Designing a three-helix minibinder against the sulfur relay protein TusC

The target is TusC from Methylomonas koyamae, a member of a family that helps pass sulfur along for tRNA modification. The chosen site poses a mixed chemical problem. Its middle is greasy, with a phenylalanine and several alanines, but acidic side chains line one edge, and threonines, a tyrosine and exposed backbone lie in between. A binder has to bury the greasy part without leaving the polar groups unsatisfied. Both the structures and the binding effects described here are computed predictions; none has been measured at the bench.

Target sequence: MKSFLFVMRRPPHSGVGLAESLDALLTAAAFDQRVAVLWLDDGVLQLLAQQQPESLALKDTSAIFTALELYEVTELYLERESLQERGLVPEDLILPVRLVGRREINALIGGFAVAVPD

The starting binder has 92 residues folded into three helices.

Starting binder sequence: MDEEEIMERVKELWDKIMETLSEIRDILKKIEESSEEERPELEAEYYALLQQAAGYMREFKELLRKSPKIRERMLKKMIKYIEEYMEKEEEN

In the starting model, all three helices meet the target. Binder residues W14, F60, L64, M74, L75 and M78 gather around target F31. R25 on helix 1 pairs with target D23, K61 on helix 2 pairs with target D32, and helix 3 runs past target A24 towards V116 and P117. Each variant below is built on the best design so far and compared with it.

1. The first variant combines three mutations, L21V, Y81Q and E89W. In the starting design, L21 on helix 1 lies against target D23 and L26, Y81 on helix 3 covers D23, A24 and T27, and E89, near the end of helix 3, sits beside V16 and D118. Computed binding goes down, and the starting design is kept. The model does not settle on a dependable position for this variant, so there are no new contacts to interpret. Y81Q gives up an aromatic ring, which may be part of the cost, but the three mutations cannot be separated.

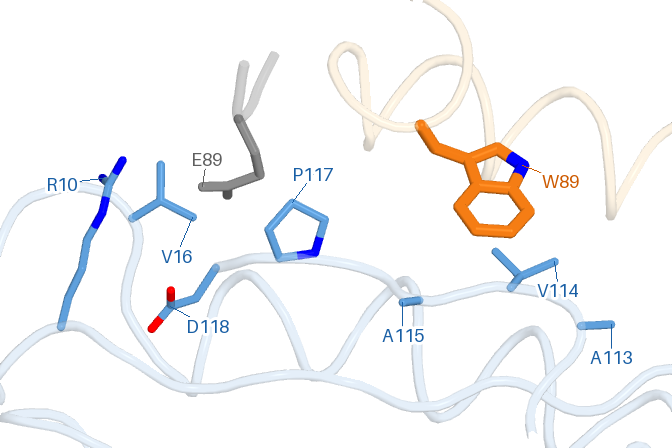
Close-up of E89W, with the variant laid onto the earlier design's pose, near target residues V16, P117 and D118; the old side chain is gray, the new one orange and the target's residues blue. Dashes in these pictures mark polar contacts in a single prediction; the discussion ignores those that don't recur across predictions.

2. L21H changes the same helix 1 position, where leucine touches target D23 and L26. This mutation is predicted to boost binding, and H21 is carried forward. The histidine rests against L26, T27 and Y71 and hydrogen-bonds to both T27 and Y71. In exchange, the backbone hydrogen bonds from binder L50 and A54 to Y71 disappear. Histidine probably suits this spot because it is both aromatic and polar, as its surroundings are.

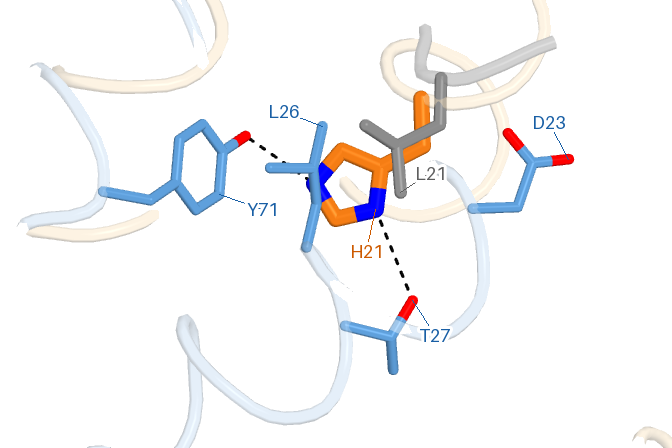
Close-up of L21H with target residues D23, L26, T27 and Y71.

3. R39A falls on helix 2, at the rim of the interface, where the arginine only grazes target K59. The mutation is predicted to be tolerated, with essentially no change, and R39 stays. Alanine makes a modest contact with K59. Since arginine and lysine carry the same charge, the original side chain probably had little to offer this neighbour.

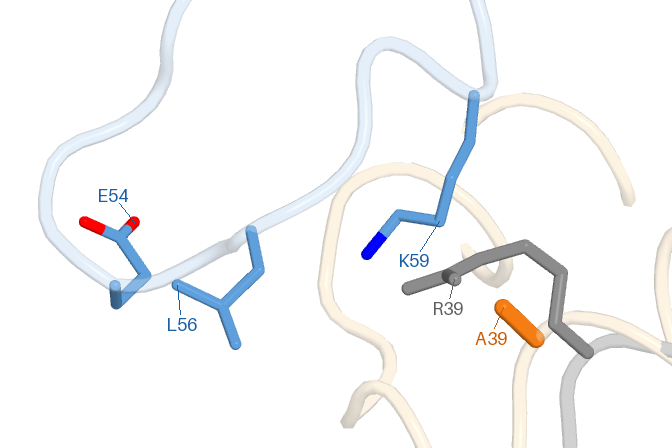
Close-up of R39A with target residues E54, L56 and K59.

4. M86Q lies late in helix 3, where methionine covers target V114 and V116. Predicted affinity falls, and M86 is retained. The glutamine side chain hydrogen-bonds to the backbone of A115 and still touches V116, but contact with V114 is gone. Elsewhere, R71 gains a hydrogen bond to the backbone of F31, while L28 loses I64. The likely reason is that a polar side chain is a poor trade for a greasy one beside valines, even with a new hydrogen bond.

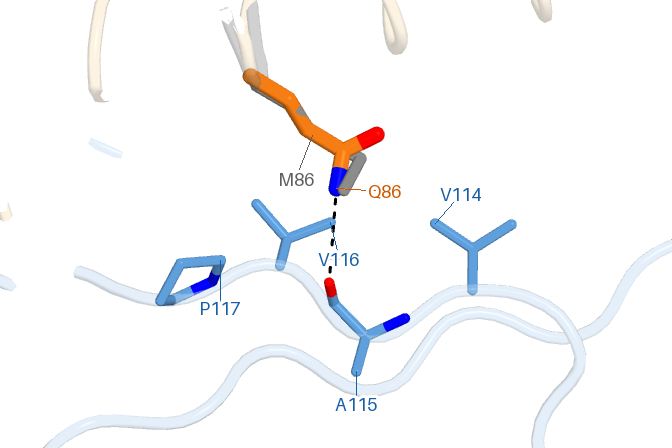
Close-up of M86Q with target residues V114, A115, V116 and P117.

5. M18F is on helix 1, one turn before H21, where methionine sits against target T27. The mutation is predicted to be damaging, so M18 remains. Phenylalanine still meets T27, but H21 loses its hydrogen bond to T27 and its packing against T27 and Y71. R71 again gains its bond to the backbone of F31. The bulkier ring probably crowds the histidine out of its place.

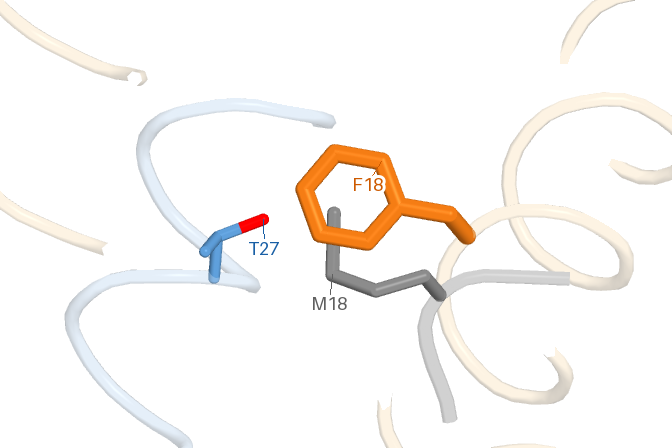
Close-up of M18F with target residue T27.

6. Y85L is on helix 3, where the tyrosine hydrogen-bonds to target S21 and lies against S21, A24 and V116. Computed binding goes up, and L85 joins the best design so far. Leucine now contacts E20, D23 and A24. H21 gains a hydrogen bond to D23 but gives up Y71, R25 and L28 both reach A19, and M18 loses T27. The smaller side chain may let helix 1 and helix 3 settle differently, though the contacts alone do not prove it.

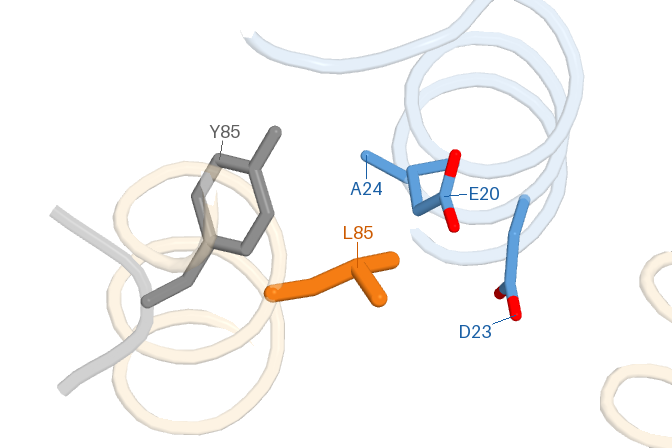
Close-up of Y85L, with the old binder laid onto the new pose, near target residues E20, D23 and A24.

7. The next variant joins R25Y, M57Q and L64M. R25 on helix 1 forms a salt bridge with target D23 and also touches A19 and E20; M57 on helix 2 covers A30 and Y71; and L64, further along helix 2, meets F31. Predicted affinity falls steeply, and all three original residues stay. No reliable placement emerges, so the new side chains cannot be assigned contacts. Losing a positive charge next to acidic residues and putting an amide in a greasy spot are both plausible costs, but the variant does not show how much each matters.

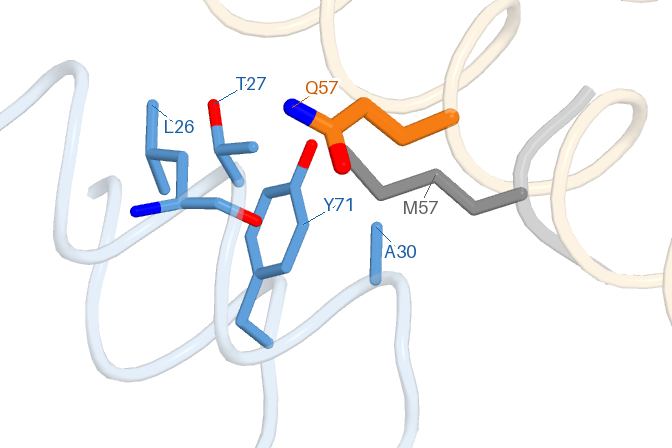
Close-up of M57Q with target residues L26, T27, A30 and Y71.

8. W14F is near the start of helix 1, where tryptophan spans target T27 and F31. On its own, this mutation is predicted to diminish binding severely, and W14 is kept. Phenylalanine holds on to F31 but not T27. H21 swings from D23 back to Y71, R25 no longer packs against D23, L28 loses A19, and M18 regains T27. Phenylalanine is smaller and covers less, but that hardly seems enough to account for so large a drop.

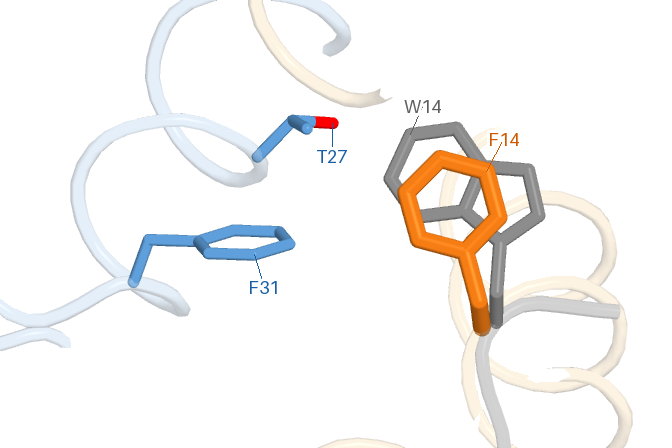
Close-up of W14F with target residues T27 and F31.

9. E32G is at the end of helix 1, where the glutamate hydrogen-bonds to target H13. The mutation is predicted to be neutral, and E32 stays in the best design so far. Glycine makes no lasting contact, while R39 picks up S55. The bond to H13, alone at the edge of the interface, probably contributes little.

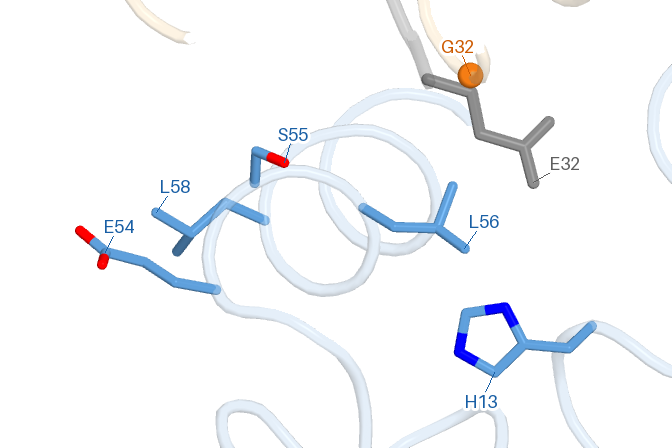
Close-up of E32G with target residues H13, E54, S55, L56 and L58.

10. E32S tests the same glutamate, with the same hydrogen bond to target H13. Here computed binding goes down by a large margin, and E32 is retained. Serine, like glycine, finds no steady partner. Further away, R25 loses its packing on D23, R65 its salt bridge with D32, and L85 its contact with E20, while M18 gains T27 and E89 gains D118. Because glycine also gives up H13, losing that bond cannot explain the drop, and the contacts offer no clear reason why serine should fare so much worse.

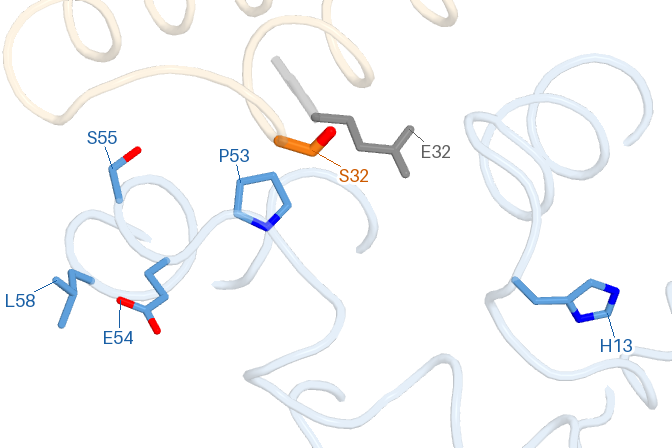
Close-up of E32S with target residues H13, P53, E54, S55 and L58.

11. A54K is on helix 2, where alanine touches target L70. The mutation is predicted to be advantageous, and K54 is carried forward. The lysine side chain hydrogen-bonds to the backbone of L70 and lies along L70 and Y71, while the residue's own backbone bonds to Y71. Nearby, Y46 gains T66 and L50 gains Y71. A long side chain with a charged tip can probably cover greasy surface and satisfy exposed backbone at once, which alanine is too short to do.

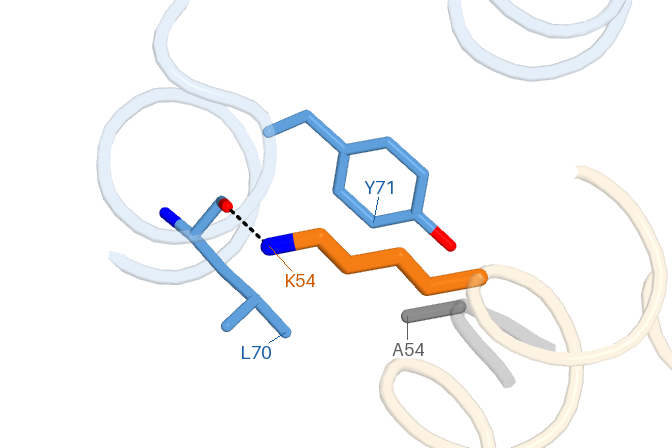
Close-up of A54K with target residues L70 and Y71.

12. This variant carries K29E, I82P and M86F. K29 on helix 1 just brushes target E20; I82 on helix 3 covers A24 and V116; and M86 touches V16, S21, A24, V116 and D118. The combination is predicted to be strongly damaging, and none of it is kept. The binder sits differently on the target: E29 and P82 have no steady contact, while F86 packs against F4 and forms a backbone hydrogen bond to K2. Proline fits poorly inside a helix, so I82P is a plausible culprit, but the variant does not isolate it.

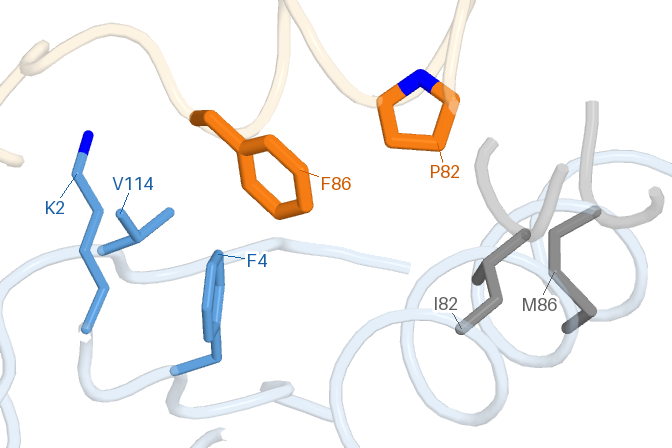
Close-up of M86F and I82P, with the old binder laid onto the new pose, near target residues K2, F4 and V114.

13. R25K, K61Q and L85Y come together. R25 pairs with target D23 and touches A19 and E20; K61 on helix 2 pairs with D32, packs on A30 and bonds to the backbone of A29; and L85 covers E20, D23 and A24. Predicted affinity falls, so R25, K61 and L85 all remain. K25 now pairs with E20 instead of D23. Q61 bonds to D32 and to the backbone of A30. Y85 bonds to S21 and the backbone of E20, and rests on S21, A24 and V116. H21 moves from D23 to Y71, M18 gains T27, L28 loses A19 and Y46 loses L22. The drop is in keeping with the earlier gain from leucine at position 85, but the other two mutations may share in it.

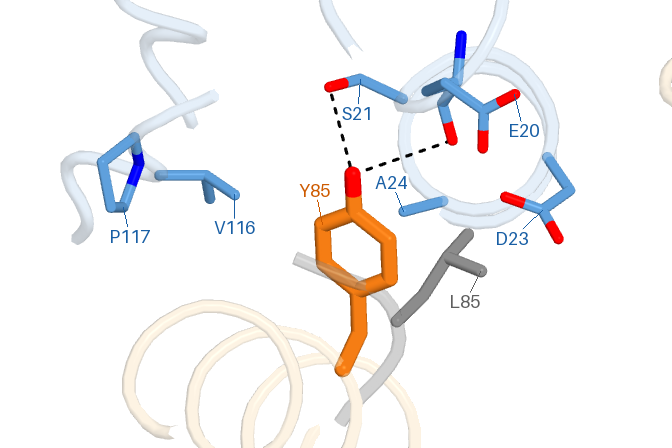
Close-up of L85Y, with the old binder laid onto the new pose, near target residues E20, S21, D23, A24 and V116.

14. I31F is near the end of helix 1, at a residue with no steady target contact. The mutation makes no real difference to predicted affinity, and I31 stays. Phenylalanine only skims K59 and A63, which is probably too little contact to matter.

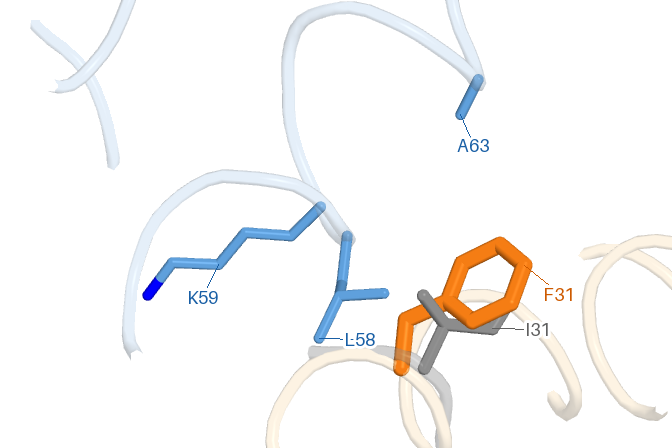
Close-up of I31F with target residues L58, K59 and A63.

15. W14F returns, this time with E43F and K61Q. W14 spans target T27 and F31; E43, early in helix 2, touches A57 and L58 and bonds to the backbone of L58; and K61 pairs with D32, packs on A30 and bonds to the backbone of A29. Together they are predicted to boost binding, and all three are carried forward. F14 keeps F31, F43 moves onto S62, A63 and T66, and Q61 trades its salt bridge for hydrogen bonds to the backbone of both A29 and A30. M78 swaps T27 for Q33, and R71 loses its bond to the backbone of F31. As W14F alone looked harmful in an earlier background, its partners probably make up for it, perhaps through the new aromatic contact at position 43, but their shares are unknown.

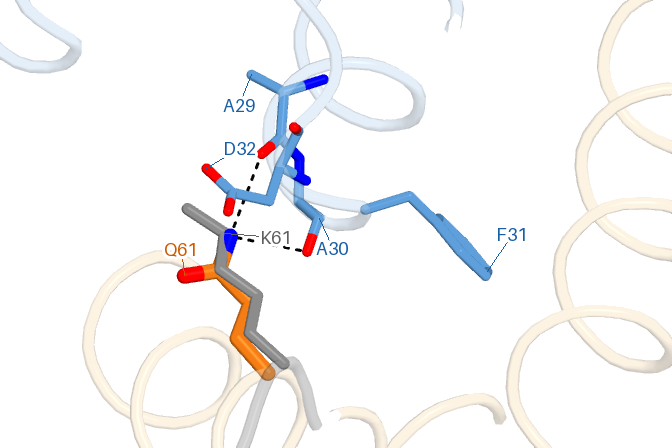
Close-up of K61Q with target residues A29, A30, F31 and D32.

16. E32G returns with Y47R and L75I. E32 now only skims target H13, Y47 on helix 2 covers T66, and L75 on helix 3 meets F31. The set is predicted to be tolerated, with binding about level, so the best design so far is unchanged. G32 grazes L56 and K59, R47 skims T66 and L70, and I75 has only light contact with F31 and Q33. L50 gains L26, the backbone of S34 bonds to K59, and F43 loses T66. These small gains and losses may roughly cancel.

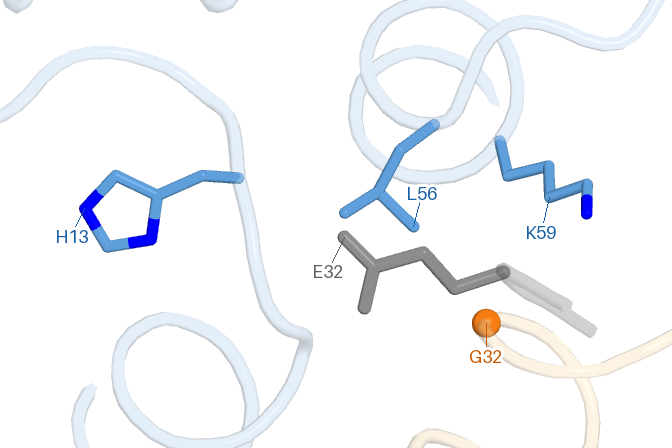
Close-up of E32G with target residues H13, L56 and K59.

The overall best is therefore the design that brought in F14, F43 and Q61, on top of H21, K54 and L85. It is predicted to bind far better than the starting design.

Final binder sequence: MDEEEIMERVKELFDKIMETHSEIRDILKKIEESSEEERPELFAEYYALLQQAKGYMREFQELLRKSPKIRERMLKKMIKYIEELMEKEEEN

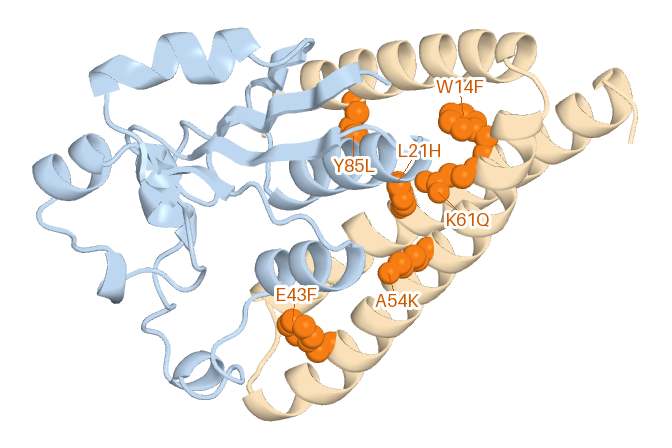
The whole final complex, with the target in pale blue, the binder in pale orange and the side chains that differ from the start as orange spheres.

What does this target want from a binder? The predictions favor a greasy cluster around target F31, supplied in the final model by F14, F60, L64, M74, L75 and M78. Phenylalanine at 14 is favored only alongside F43 and Q61; alone, in an earlier background, it looked costly. Next to the acidic edge, a positive charge at 25 is the sensible choice, since R25 pairs with D23, although its replacements were tried only in combinations. Histidine at 21 suits the mixed ground between D23, L26 and T27, and M18 beside it is best left no bulkier.

On helix 2, the predictions favor a long, positively charged side chain at 54, to reach the backbone of L70 and cover Y71. An aromatic residue at 43 and glutamine at 61 belong to a favorable set, but neither has been proven alone. On helix 3, leucine is favored over tyrosine at 85, and a greasy residue such as methionine over glutamine at 86. Proline at 82 is best avoided, though it was seen only among other changes. The rim is more forgiving at 31 and 39. Position 32 accepts glycine but not serine, for reasons the contacts leave open, so even an edge position deserves a check before it is treated as free.